Designing a minibinder against the HPt domain of EvgS

The surface covered by this binder was a largely helical patch on the HPt domain of EvgS, a sensor protein from Escherichia coli O157:H7. Leucines, isoleucines, a methionine and a phenylalanine made much of it hydrophobic. It also offered polar groups, including an asparagine in a short loop and an aspartate at the start of the chain.

Target sequence: DLQLMQEILMTFQHETHKDLPAAFHALEAGDNRTFHQCIHRIHGAANILNLQKLINISHQLEITPVSDDSKPEILQLLNSVKEHIAELDQEIAVFCQQNN

Starting binder, 73 residues long: SKKEEYQAFLNYVGENIDELSLDEMEELYLKQFPKELVEPFKEVFRFARKHGVSKSITYIVLSAIANEWMKSQ

In silico complex, binder last:
Amino acid sequence: DLQLMQEILMTFQHETHKDLPAAFHALEAGDNRTFHQCIHRIHGAANILNLQKLINISHQLEITPVSDDSKPEILQLLNSVKEHIAELDQEIAVFCQQNN
Amino acid sequence: SKKEEYQAFLNYVGENIDELSLDEMEELYLKQFPKELVEPFKEVFRFARKHGVSKSITYIVLSAIANEWMKSQ
């Protein structure tokens, strides 16, 4: 069961570590379709693990159209997603160190 | 629906995780979900107690198991 726990956590990390930088890049490039696709995948991953804070923030990002007026709010929310993922990454790292 | 009830339960545990012990969490999970999830959940709680896994990580793993099971229904 250690392997199952590690697989679940590592899958989440793999997906979000790919999708989060892609979301930032897409936003900077003005590629709004790709941005929302990345957010949708992050939202889906958060739902699988029932991470309520990430679910709520990523849902807000999904439903917010990208515009000049919304970009400051979108960047703030996206940075909040980054912070929550980093916090989870730290908990996963502690978990992996304790059980190796 | 039944899936909505399962989701509401997961949300309840997540919102109250600081007030729930691992034993209380286990009791709630085994009462809420069908018998086919009993052994998978027991294994997670057994591992968590033995190795001192945080309630946050334990909850994340249990949520993944529950959601994958719900998807297969």

In the starting model, the binder's fourth helix laid Ile57, Ile60, Val61 and Ala64 against the target's hydrophobic side chains. Its third helix reached both ends of the target chain, while Gln7 and Asn11 of its first helix hydrogen-bonded to target Asn50.

All structures and binding effects here came from prediction, so they are plausible estimates, not measurements. Each variant was made from the current lead, meaning the best design so far, and compared with it.

1. I57W ranked far worse than the starting design. Binder Ile57, in the fourth helix, had nestled against target Leu9, Glu91 and Phe95. With tryptophan there, the binder could not be placed with confidence, so its new contacts were unknown. The large indole ring probably did not fit a space that accommodated isoleucine. The starting design remained the lead.

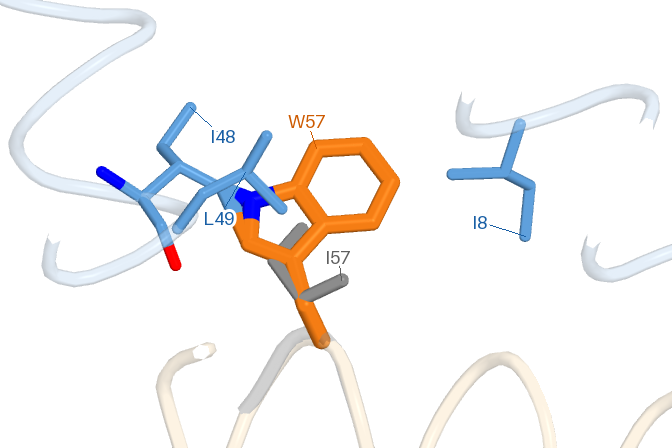
I57W, with the old binder overlaid on the new pose, the old side chain in gray, the new one in orange, and target Ile8, Ile48 and Leu49 in blue. Here and below, any dashes link polar atoms that lie close in one sampled model; the text counts only contacts that most of the models share.

2. F47V was predicted to strengthen binding greatly. From the binder's third helix, Phe47 had touched target Leu2, Met5, Phe95 and Asn99. Valine kept Leu2 and Met5, gave up the others and reached Asp1. Binder His51 traded its hydrogen bond to target Asn99 for contact with Leu2, binder Val53 met target Met5, and binder Tyr59 no longer leaned on target Asn50. Removing the bulky ring may have let the binder settle better against the start of the target chain. This variant became the current lead.

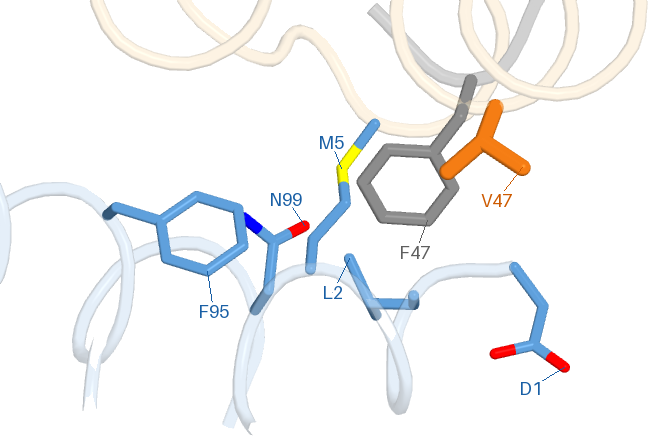
F47V with target Asp1, Leu2, Met5, Phe95 and Asn99.

3. With V44H, the modelled interaction got much weaker. Binder Val44, in the third helix, had rested on target Met5. Histidine kept that contact, touched target Asp1 and hydrogen-bonded to its backbone, and binder His51 regained its bond to target Asn99. However, binder Val47 lost Asp1, and the backbone hydrogen bond between binder Ala64 and target Ile48 disappeared. The larger side chain may have shifted the binder, gaining local contacts at the expense of the wider fit. Val44 stayed.

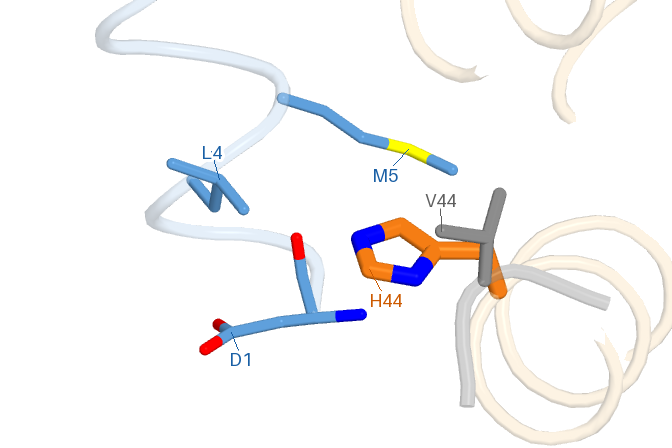
V44H with target Asp1, Leu4 and Met5.

4. S63I was predicted to be severely damaging. Binder Ser63 had sat in the fourth helix against target Leu49, and the variant gave no reliable arrangement of the complex. An isoleucine beside a leucine sounds like a good match, but hydrophobic contact helps only if there is room, and the branched side chain may have been too bulky here. The replacement was dropped.

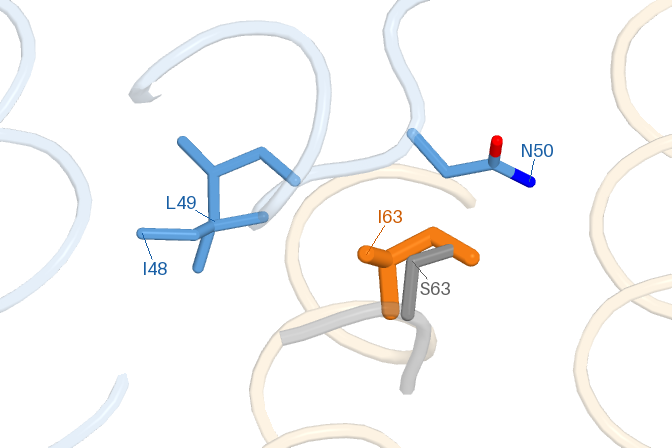
S63I with target Ile48, Leu49 and Asn50.

5. S56N/N67L, a pair of replacements in the fourth helix, ranked worse. Binder Ser56 had only grazed target Glu91, whereas asparagine hydrogen-bonded to it. Binder Leu67 still touched target Ile48, but its hydrocarbon side chain could not make the hydrogen bonds that Asn67 had formed with the backbone of target Asn47 and Ile48. That loss was a plausible cause, although neither replacement was tested alone. Both were discarded.

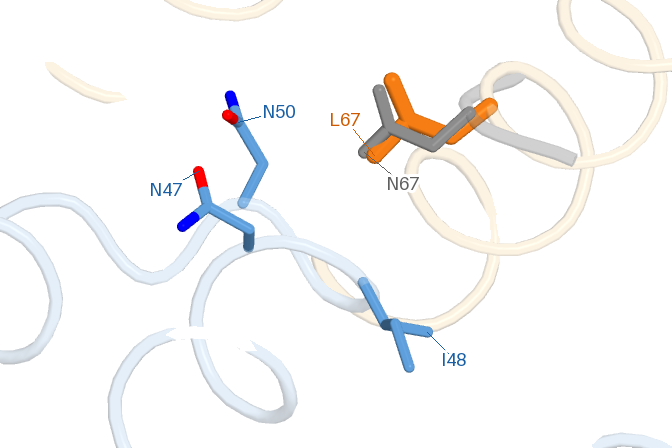
N67L with target Asn47, Ile48 and Asn50.

6. E43D/V47T was predicted to improve binding by a large margin. Binder Glu43, in the third helix, had hardly reached target Asp1, while the shorter aspartate lay against it and hydrogen-bonded to its backbone. Binder Thr47 kept valine's contacts with target Asp1, Leu2 and Met5 and added its own bond to the Asp1 backbone. Threonine is shaped like valine, with a hydroxyl in place of one methyl, which probably suited this partly polar site. This variant alone could not divide the credit, and both replacements entered the current lead.

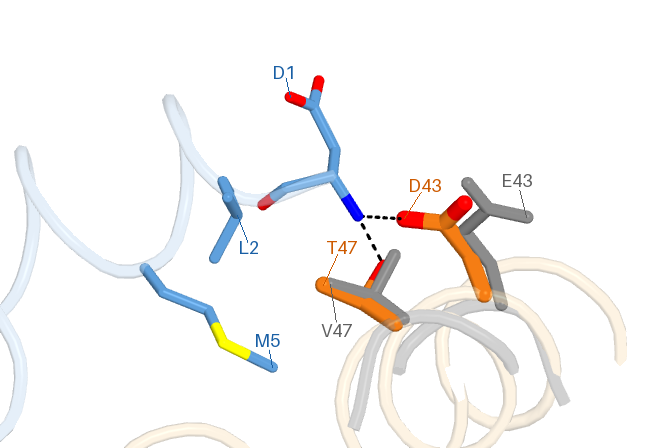
E43D/V47T with target Asp1, Leu2 and Met5.

7. D43E/K71Q left the ranking about the same. Back at binder position 43, glutamate kept the hydrogen bond to the backbone of target Asp1 but lost the snug contact with that residue, and binder Val44 drew away from target Met5. In the fourth helix, binder Lys71 had had no consistent partner, and glutamine only brushed target Ile48. Unless the replacements offset each other, the length of the acidic side chain at 43 mattered little. The current lead was kept.

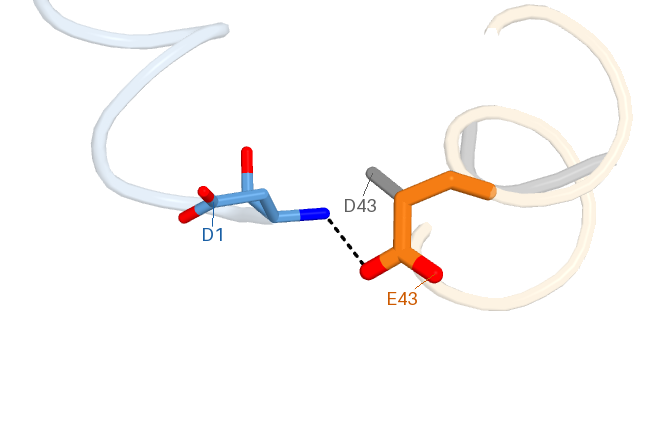
D43E with target Asp1.

8. Y59F was predicted to be tolerated, with no clear gain or loss. Binder Tyr59, in the fourth helix, had hydrogen-bonded to target Asn50, and phenylalanine, lacking the hydroxyl, simply rested against it. Asn50 also lost its bond to binder Asn11 but gained one to the backbone of binder Leu10, which may have compensated. Tyr59 was retained.

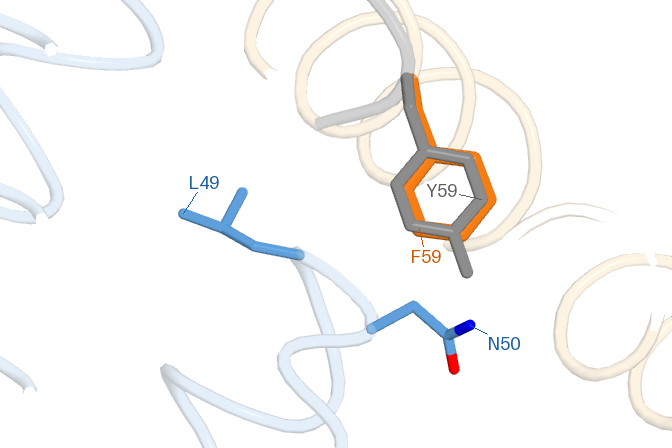
Y59F with target Leu49 and Asn50.

9. T47V weakened the modelled interaction. Valine still touched target Asp1, Leu2 and Met5, but the hydrogen bond from position 47 to the Asp1 backbone was gone. Binder Asp43 also fitted less closely against Asp1, and binder Ser56 lost a bond to target Glu91. Because Asp43 was left in place, this reversal showed that threonine itself contributed to the earlier predicted gain, presumably through its hydroxyl. Thr47 stayed.

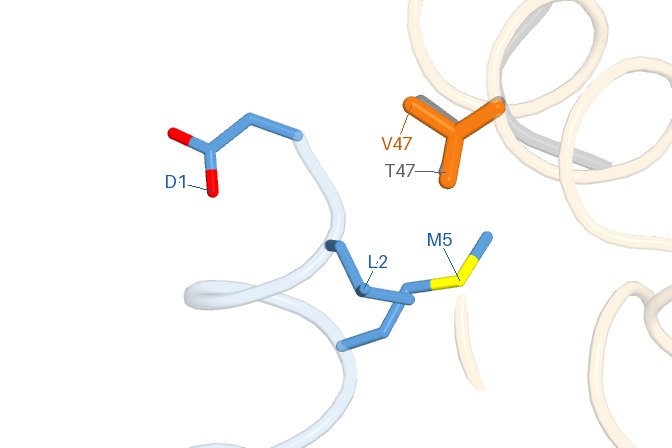
T47V with target Asp1, Leu2 and Met5.

10. N11E was predicted to impair binding. In the first helix, binder Asn11 had hydrogen-bonded to target Asn50 and Gln52. Glutamate merely touched Gln52, and the neighbouring bond from binder Gln7 to Asn50 vanished too. An amide can both donate and accept hydrogen bonds, whereas a carboxylate only accepts, so the longer, charged side chain was probably a poor fit for this network. It was not carried forward.

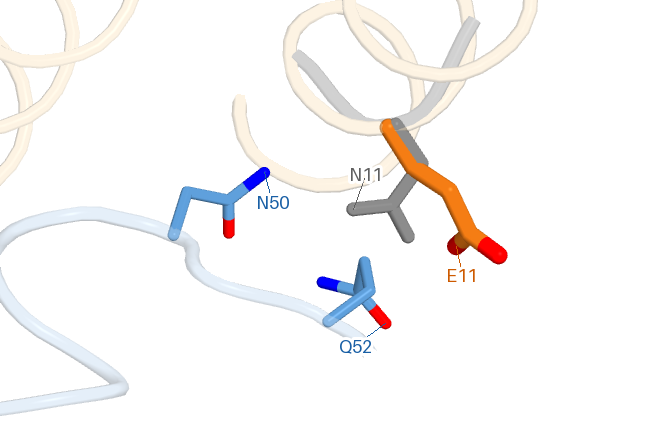
N11E with target Asn50 and Gln52.

11. T47N/I60P ranked worse than the current lead. Binder Asn47 touched target Asp1 and Leu2 but lost threonine's hydrogen bond to the Asp1 backbone and its contact with Met5. Binder Val44 also parted from Met5. In the fourth helix, Pro60 met target Leu49 and Leu51 as isoleucine had. The losses clustered around position 47, though a paired change could not establish which replacement was responsible. The lead did not change.

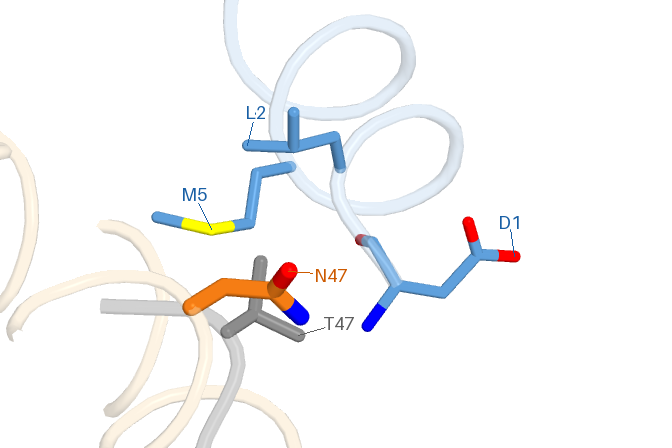
T47N with target Asp1, Leu2 and Met5.

12. V53I was predicted to weaken binding. In the loop between the binder's third and fourth helices, valine and isoleucine both lay against target Met5 and Phe95, and binder Ile60 even gained a contact with target Leu88. The contacts did not explain the result, and Val53 was kept.

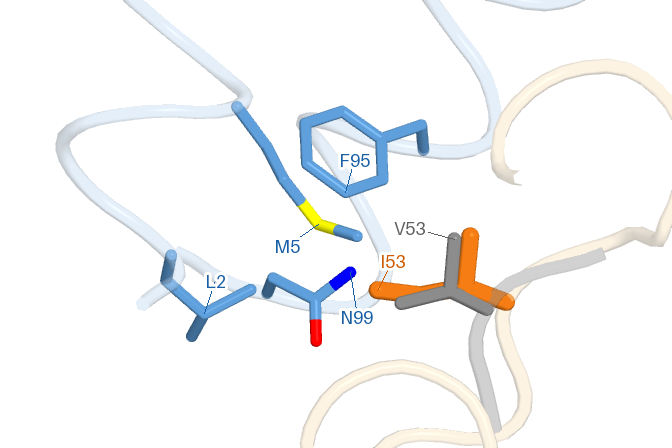
V53I with target Leu2, Met5, Phe95 and Asn99.

13. With E68A, the modelled interaction was essentially unchanged. Neither glutamate nor alanine at this position in the binder's fourth helix held a lasting contact with the target, which probably explained the tolerance. A new hydrogen bond from the backbone of binder Gly52 to target Gln98, and a contact between binder Ile57 and target Ile92, brought no net advantage. Glu68 remained.

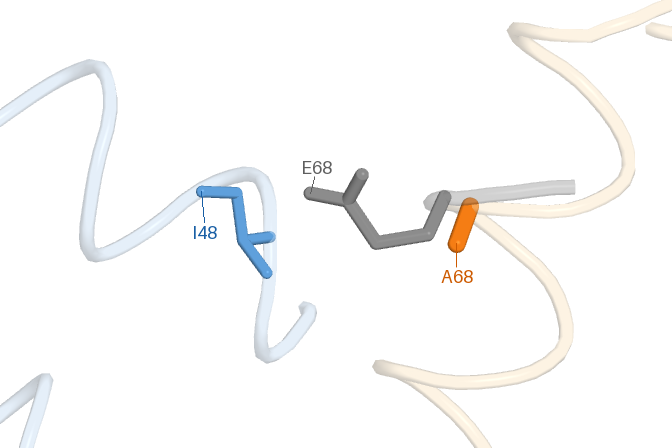
E68A with target Ile48.

14. I60P ranked better. Proline preserved isoleucine's contacts with target Leu49 and Leu51. Nearby, binder Ile57 gained target Ile92 and binder Val61 gained target Leu9, although binder Val53 lost target Met5. Proline often disrupts helices, but this early in the fourth helix it may have adjusted the backbone enough to seat its neighbours more deeply. The result also pointed to Asn47 as the liability in variant 11. Pro60 was carried forward.

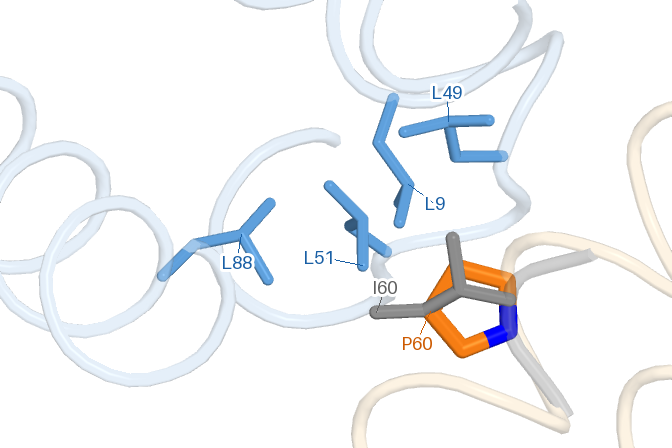
I60P with target Leu9, Leu49, Leu51 and Leu88.

The best design overall was variant 14, which carried E43D/F47T/I60P relative to the start. It ranked far better than the starting design, and its interface was predicted with confidence.

Final binder sequence: SKKEEYQAFLNYVGENIDELSLDEMEELYLKQFPKELVEPFKDVFRTARKHGVSKSITYPVLSAIANEWMKSQ

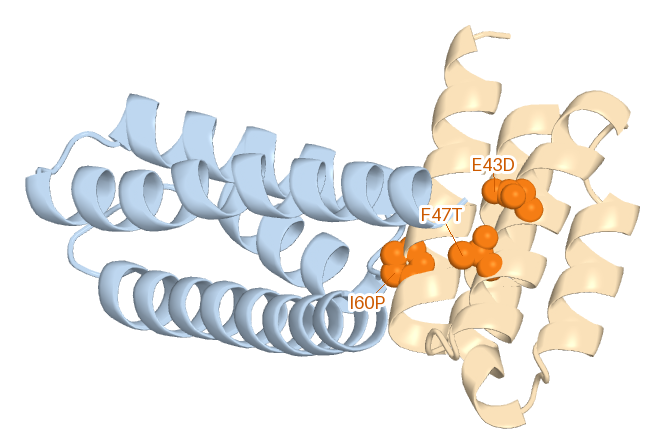
The whole final complex, with the target in pale blue, the binder in pale orange and the side chains changed by E43D/F47T/I60P as orange spheres.

Against this target, the predictions favored a closely fitted hydrophobic core. Binder Ile57, Pro60, Val61 and Ala64 covered target Met5, Ile8, Leu9, Leu49, Leu51, Ile92 and Phe95, supported by Val44 and Val53. Beside target Asp1, binder position 47 did best with a small branched side chain able to hydrogen-bond: threonine outranked valine, which outranked phenylalanine. Either acidic residue appeared acceptable at 43. Since Asp1 began the modelled domain, its surroundings could differ in full-length EvgS.

The predictions also favored keeping asparagine at binder position 11, facing target Asn50 and Gln52, and probably at 67, facing the backbone of target Asn47 and Ile48. Binder position 59 accepted phenylalanine, and 68 accepted alanine. The changes to avoid were glutamate at 11, asparagine at 47 and added bulk at 44, 53, 57 or 63, where each larger side chain tried was predicted to weaken binding.